Interviewer: What surface of the target does this nanobody cover?

Designer: The target is a DUF5622 domain-containing protein from Acidilobales. The site spans several strands and the neighboring helices and loops, mixing hydrophobic side chains with lysines and arginines. All structures and outcomes here are a model's predictions, plausible but not verified by measurement.

Interviewer: The target sequence is: MGDRRNKVVFIFMGKGKGYLKVRLFRKRKEEDPDRVVVLGKVEKPLPGYQVIRLEELEAAVREKLEKA

The starting nanobody is: EVQLVESGGGLVQAGDSLRLSCTASGRTSNRFVTAWFRQAPGKEREFVSVIFWDDGDTDYADSVRGRFSISADSAKNTVYLQMNSLKPEDTAVYYCAVDLRGRVYSVDNFRDYDHWGQGTQVTVSS

Predicted structure:
Amino acid sequence: MGDRRNKVVFIFMGKGKGYLKVRLFRKRKEEDPDRVVVLGKVEKPLPGYQVIRLEELEAAVREKLEKA
Amino acid sequence: EVQLVESGGGLVQAGDSLRLSCTASGRTSNRFVTAWFRQAPGKEREFVSVIFWDDGDTDYADSVRGRFSISADSAKNTVYLQMNSLKPEDTAVYYCAVDLRGRVYSVDNFRDYDHWGQGTQVTVSS
Repeated sequence: MGDRRNKVVFIFMGKGKGYLKVRLFRKRKEEDPDRVVVLGKVEKPLPGYQVIRLEELEAAVREKLEKA
Repeated sequence: EVQLVESGGGLVQAGDSLRLSCTASGRTSNRFVTAWFRQAPGKEREFVSVIFWDDGDTDYADSVRGRFSISADSAKNTVYLQMNSLKPEDTAVYYCAVDLRGRVYSVDNFRDYDHWGQGTQVTVSS
């Protein structure tokens, strides 16, 4: 049974920049830019979902998301 | 090489349902996602729904969430879009698209997909 809260996270993009809703492939290495796929942009995360700050991500992943 | 053929479009009334099919032929072993997009006259292609082949997970544009459902039958190499409670604003040409190279960065960016079908027209009258 897959829980979407284990697969989908929200990335805080910075003050005034909102969030990205992201499918996170947790089995891929943290530095692998392909471990994230953007599902959309939102102003607020959904309740109960993990929120990750952009600066907490490995550089290659962060750079991929900054281009969204 | 892969070819995609959409079918199931037509003219229906508001509130009706339709089921679209996207059948793939050719080499499909590297599929990462299959998605539905739609394009209304005068607009760019917009994302409708996606299915991830690794685990069957799905997602939807907010405008169709709760009304549309994407599914797959891997034995038939076919992805379906069940469209319920159709509205006139759902009128568009519907396209399926696949990512064979793992290059989809954002599921809603049509430029990330490398293979497209020819489309099937859906027209919803009031």

Numbering runs sequentially along each chain, not by an antibody scheme. In the binder's CDR2, Asp55 forms salt bridges with target Lys7 and Arg23. What does Asp55→Lys do?

Designer: Predicted affinity falls sharply, and the model finds no reliable pose. The lysine probably replaces attraction to those positive residues with repulsion. The starting design remains the baseline, the best so far, on which each trial builds.

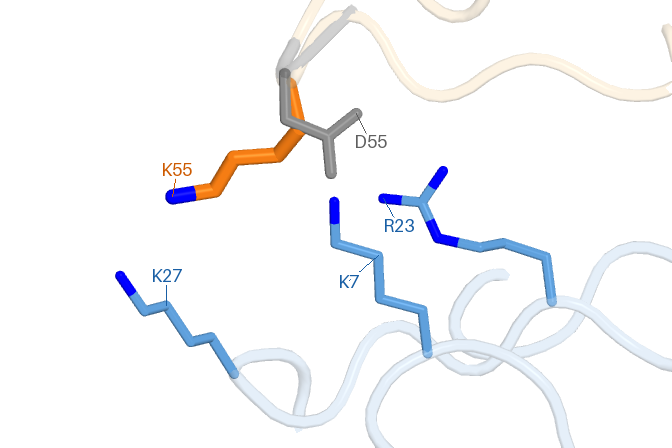
Asp55→Lys overlaid on the baseline pose, with the old side chain gray, the new one orange, and target Lys7, Arg23 and Lys27 blue. The close-ups each come from a single predicted structure, whose polar contacts are dashed; the description keeps to bonds found in a majority of the models.

Interviewer: Binder Phe52 rests against target Arg23, Phe25 and Leu39, while binder Asp54 pairs with that arginine. What about Phe52→Lys/Asp54→Phe?

Designer: It ranks far worse, with no convincing placement. Putting a positive charge in a hydrophobic contact beside an arginine is a plausible cause, but either mutation could contribute.

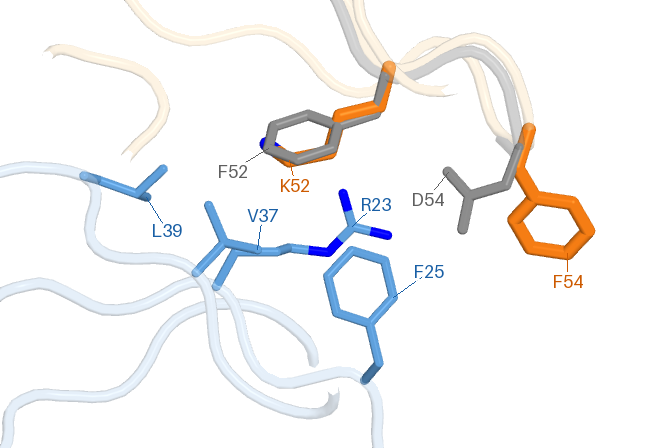
Phe52→Lys/Asp54→Phe overlaid on the baseline pose near target Arg23, Phe25 and Leu39.

Interviewer: In CDR3, Tyr105 and Val107 make backbone hydrogen bonds with target Val38. The tyrosine also contacts target Lys64, Leu65 and Ala68, and the valine meets target Leu39. How does Tyr105→Phe/Val107→Asp fare?

Designer: It is far less likely to bind, by the model, and its pose is uncertain. The tyrosine's hydroxyl is lost and a charge arrives beside a leucine. Burying that charge seems costly, though this trial cannot separate the two.

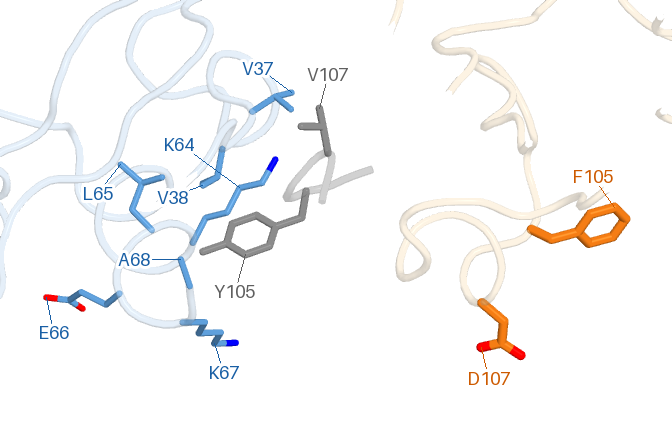
Tyr105→Phe/Val107→Asp overlaid on the baseline pose near target Val38, Lys64 and Ala68.

Interviewer: Binder Asp59 forms salt bridges with target Arg4 and Lys21. What happens with Asp59→Ser?

Designer: It ranks about the same, so the baseline stays. The serine only grazes target Leu39, and binder Phe52 adds contact with target Val37. Those salt bridges apparently contribute little overall.

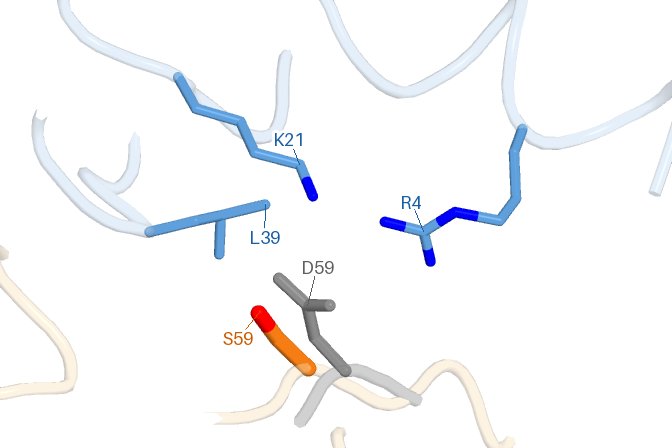
Asp59→Ser beside target Arg4, Lys21 and Leu39.

Interviewer: Asp55→Glu/Thr58→Gln lengthens the acid facing target Lys7 and Arg23, and replaces a threonine whose backbone bonds to target Arg4. What follows?

Designer: It is predicted to bind better and becomes the baseline. Glu55 lies against target Lys7 and keeps that salt bridge, but not the one to Arg23. Gln58 retains the backbone bond. Nearby, binder Phe52, Asp54 and Asp57 gain packing against target Val37, Phe25 and Lys7 respectively, while Asp57 loses its bridge to target Arg4. Closer packing across the loop may explain the gain, though neither mutation is tested alone here.

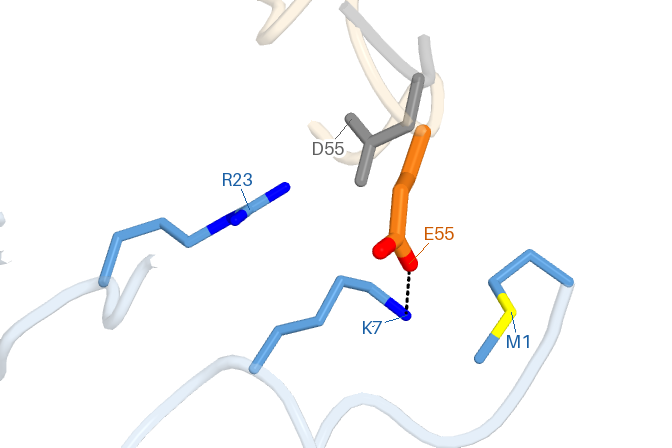
Asp55→Glu beside target Met1, Lys7 and Arg23.

Interviewer: Binder Asp54 now pairs with target Arg23 and touches target Phe25. How does Asp54→Ser compare?

Designer: Predicted affinity rises, and the serine is carried forward. It hardly reaches either residue, but binder Glu55 now bridges to target Arg23, and binder Asp59 to target Arg4. Removing one acid from a crowded group may let the others pair more favorably.

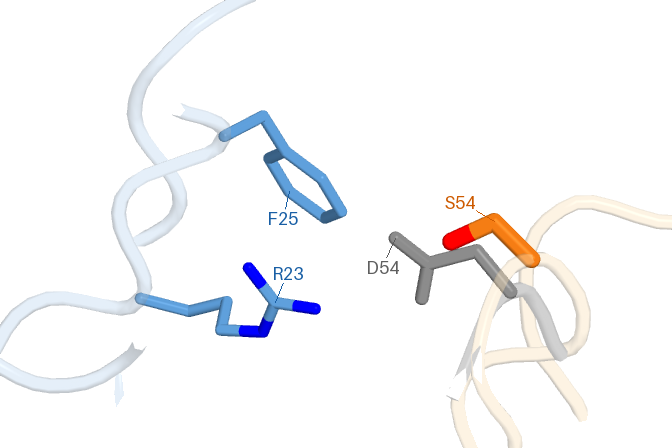
Asp54→Ser beside target Arg23 and Phe25.

Interviewer: With binder Glu55 reaching both target Lys7 and Arg23, what does Glu55→Asp do?

Designer: The ranking is essentially unchanged, and Glu55 stays. Aspartate keeps both salt bridges without the packing against Lys7, and binder Asp57 regains its bridge to target Arg4. In this background, charge seems to matter more than length.

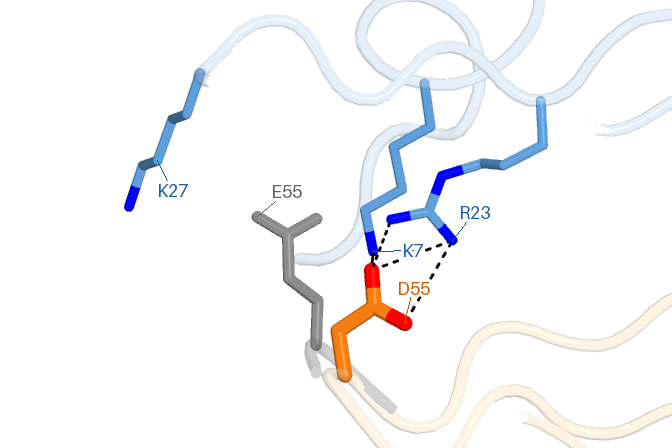
Glu55→Asp beside target Lys7, Arg23 and Lys27.

Interviewer: Binder Tyr105 now contacts target Lys64 and Ala68, binder Val107 touches target Leu39, and both still bond to target Val38. What about Tyr105→Trp/Val107→Thr?

Designer: That brings a large predicted loss, with no dependable pose. Tryptophan may be too bulky, or threonine too polar beside the leucine. Either could disturb the backbone pairing.

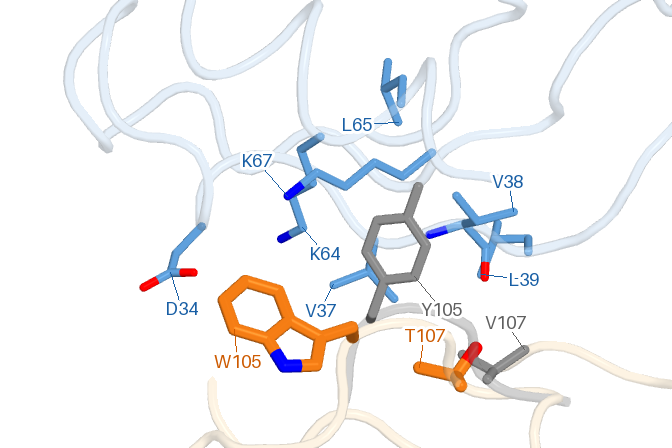
Tyr105→Trp/Val107→Thr overlaid on the baseline pose near target Val38, Leu39 and Lys64.

Interviewer: Binder Phe52 sits among target Arg23, Phe25, Val37 and Leu39, and binder Ser106 lies against target Val38. How does Phe52→Trp/Ser106→Thr rank?

Designer: Far worse, and the model cannot place it with confidence. Both mutations add bulk at existing contacts, so crowding at either is a reasonable guess.

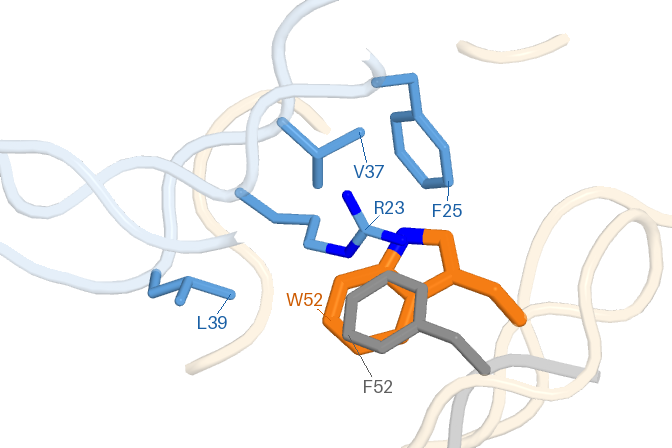
Phe52→Trp among target Arg23, Phe25, Val37 and Leu39.

Interviewer: Glu55→Lys/Tyr105→Lys changes the acid between target Lys7 and Arg23, and the ring beside target Lys64 and Ala68. What is the prediction?

Designer: It is predicted to bind much worse, and no clear pose emerges. Both new lysines would face positive target residues. Lysine at binder position 55 is damaging alone in the starting design, so it may be enough to explain this.

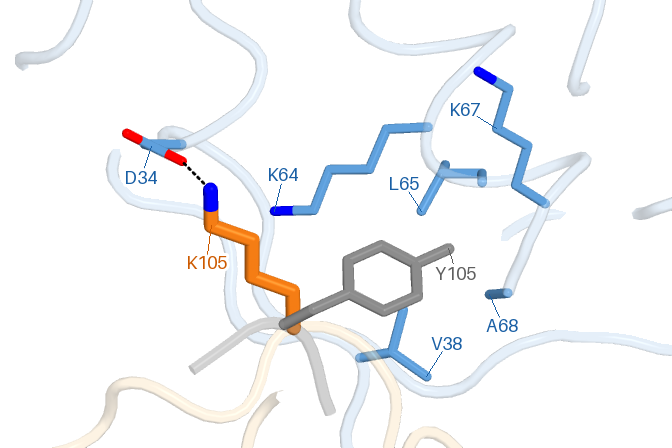
Tyr105→Lys near target Val38, Lys64 and Ala68.

Interviewer: And Tyr105→Asp/Ser106→Pro, where the tyrosine bonds to the backbone of target Val38 and the serine rests against the same valine?

Designer: Predicted affinity falls steeply, leaving no trustworthy contacts to inspect. Proline restricts the backbone and could distort the pairing with the target strand. The aspartate may also be poorly suited to its partly hydrophobic surroundings.

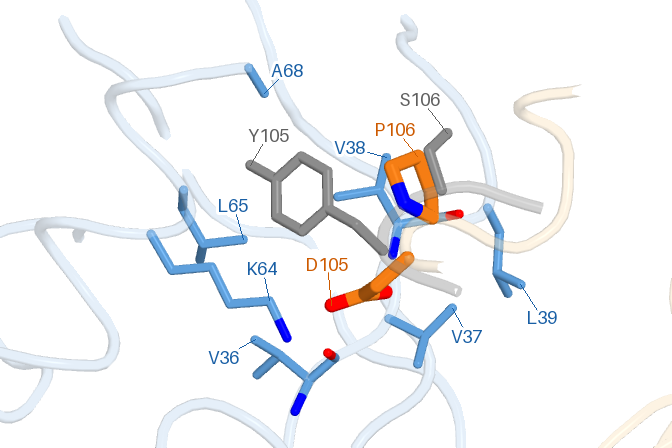
Tyr105→Asp/Ser106→Pro overlaid on the baseline pose near target Val38, Leu39 and Lys64.

Interviewer: Glu55→Gln/Val107→Pro alters the partner of target Lys7 and Arg23, along with the valine that meets target Val38 and Leu39. How does it do?

Designer: By the model, it is much less likely to bind and has no settled pose. Glutamine lacks the charge for salt bridges, and proline has no backbone amide hydrogen to donate to a strand. Either loss could be responsible.

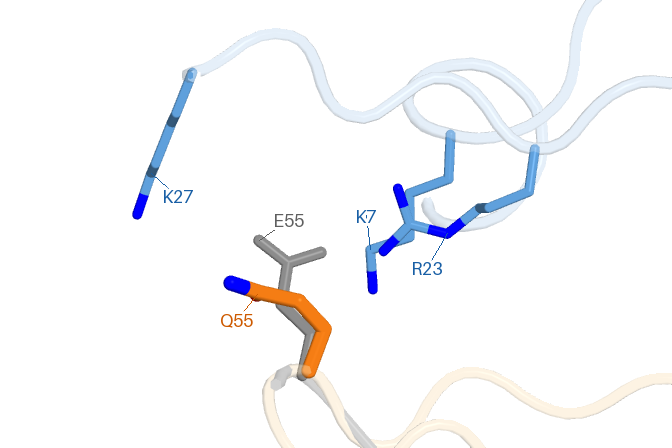
Glu55→Gln overlaid on the baseline pose near target Lys7, Arg23 and Lys27.

Interviewer: Binder Asp57 touches target Lys7 and forms a salt bridge with target Arg23. What does Asp57→Lys give?

Designer: A large predicted loss, with the pose unresolved. As at binder position 55, the likely cause is a positive charge aimed at a positive patch.

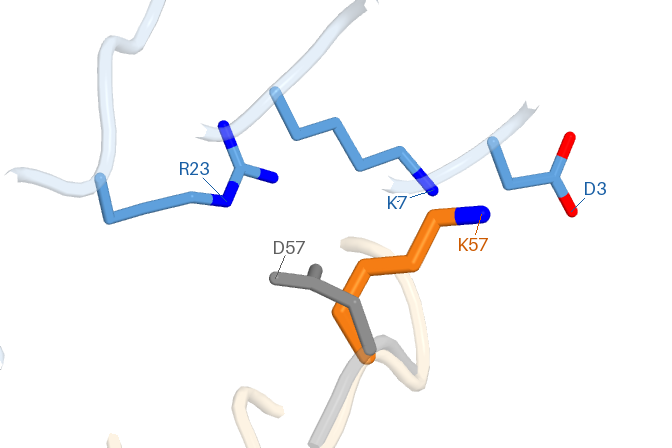
Asp57→Lys overlaid on the baseline pose near target Asp3, Lys7 and Arg23.

Interviewer: Arg31 in CDR1 has no consistent target contact, and binder Ser54 only brushes target Arg23 and Phe25. What about Arg31→Ile/Ser54→Asp?

Designer: It ranks worse and is dropped. Ile31 makes no steady contact either. Asp54 recovers its bridge to target Arg23 and its contact with Phe25, but binder Glu55 loses that arginine, and binder Phe32 loses target Val37. This fits the two acids competing for one partner, although an effect of Ile31 cannot be excluded.

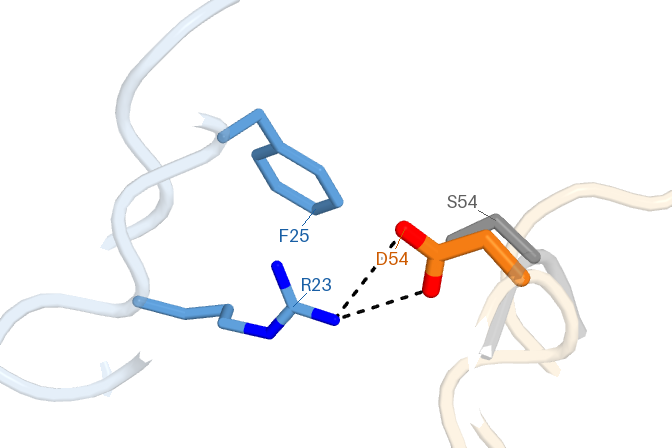
Ser54→Asp beside target Arg23 and Phe25.

Interviewer: Binder Gln58 hydrogen-bonds to target Arg4 through its backbone. What happens with Gln58→Trp?

Designer: Predicted affinity holds about level, so Gln58 stays. Tryptophan keeps the bond, suggesting that the side chain matters little here. Elsewhere, binder Tyr105 loses its hydrogen bond to target Lys64 and its packing against Ala68.

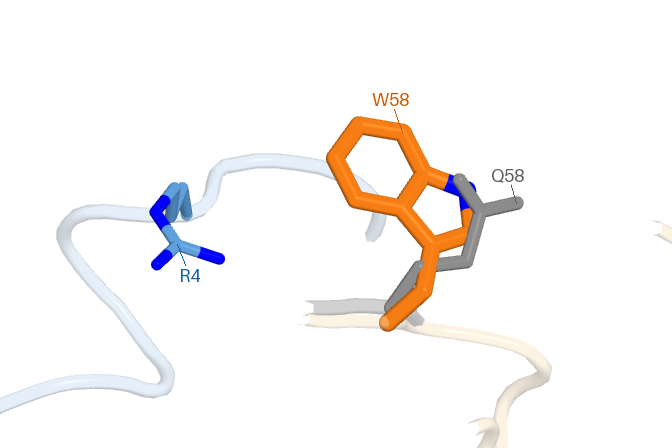
Gln58→Trp beside target Arg4.

Interviewer: In the baseline, binder Tyr105 packs against and hydrogen-bonds to target Lys64 and Ala68, besides pairing with target Val38. How does Tyr105→Ala fare?

Designer: It ranks better and becomes the baseline. Alanine keeps only the backbone bond to target Val38. That bond appears to be what counts, and a small side chain may let the strands settle together more easily. The lost contacts alone do not explain the gain.

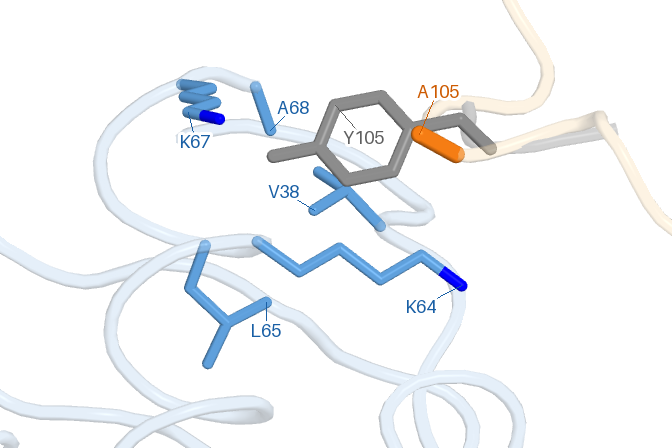
Tyr105→Ala near target Val38, Lys64 and Ala68.

Interviewer: Binder Phe32 lies against target Phe25 and Val37, and binder Asp59 pairs with target Arg4 and Lys21. What does Phe32→Gln/Asp59→Tyr do?

Designer: It gives a predicted gain, and both mutations are kept. Gln32 scarcely touches the ring's former partners, while Tyr59 packs against target Arg4, Val8 and Leu39. That broader contact may outweigh salt bridges that already seem dispensable, but neither mutation can take the credit alone.

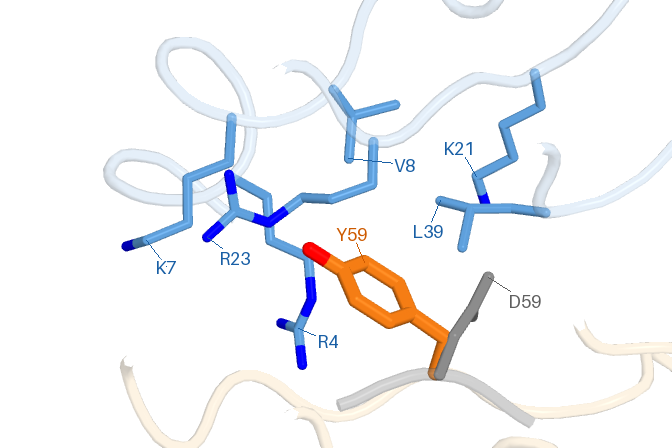
Asp59→Tyr among target Arg4, Val8, Lys21 and Leu39.

Interviewer: Which design is best overall?

Designer: The one carrying Phe32→Gln/Asp54→Ser/Asp55→Glu/Thr58→Gln/Asp59→Tyr/Tyr105→Ala. It ranks far better than the start, and its interface is confidently predicted.

Its sequence is: EVQLVESGGGLVQAGDSLRLSCTASGRTSNRQVTAWFRQAPGKEREFVSVIFWSEGDQYYADSVRGRFSISADSAKNTVYLQMNSLKPEDTAVYYCAVDLRGRVASVDNFRDYDHWGQGTQVTVSS

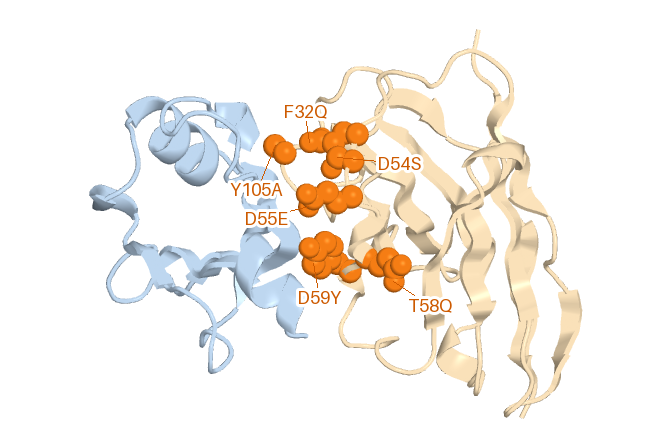
The whole final complex, with the target pale blue, the binder pale orange, and side chains that differ from the start as orange spheres.

Interviewer: What does this target want from a binder?

Designer: The predictions favor acids at binder positions 55 and 57, facing target Lys7 and Arg23, with either glutamate or aspartate at 55. At neighboring position 54, they prefer serine to another acid.

They also favor binder Phe52 against target Arg23, Phe25, Val37 and Leu39, and accommodate binder Tyr59 over target Arg4, Val8 and Leu39, at least alongside Gln32. CDR3 pairs with the backbone of target Val38, best with a small alanine at 105 and a hydrophobic valine at 107. Binder position 58 works through its backbone and accepts quite different side chains.

The clearest thing to avoid is positive charge at binder position 55 or 57. On the weaker evidence of paired mutations, the predictions also disfavor lysine or tryptophan at 52, polar or charged residues at 107, and proline in the CDR3 segment that pairs with the target strand.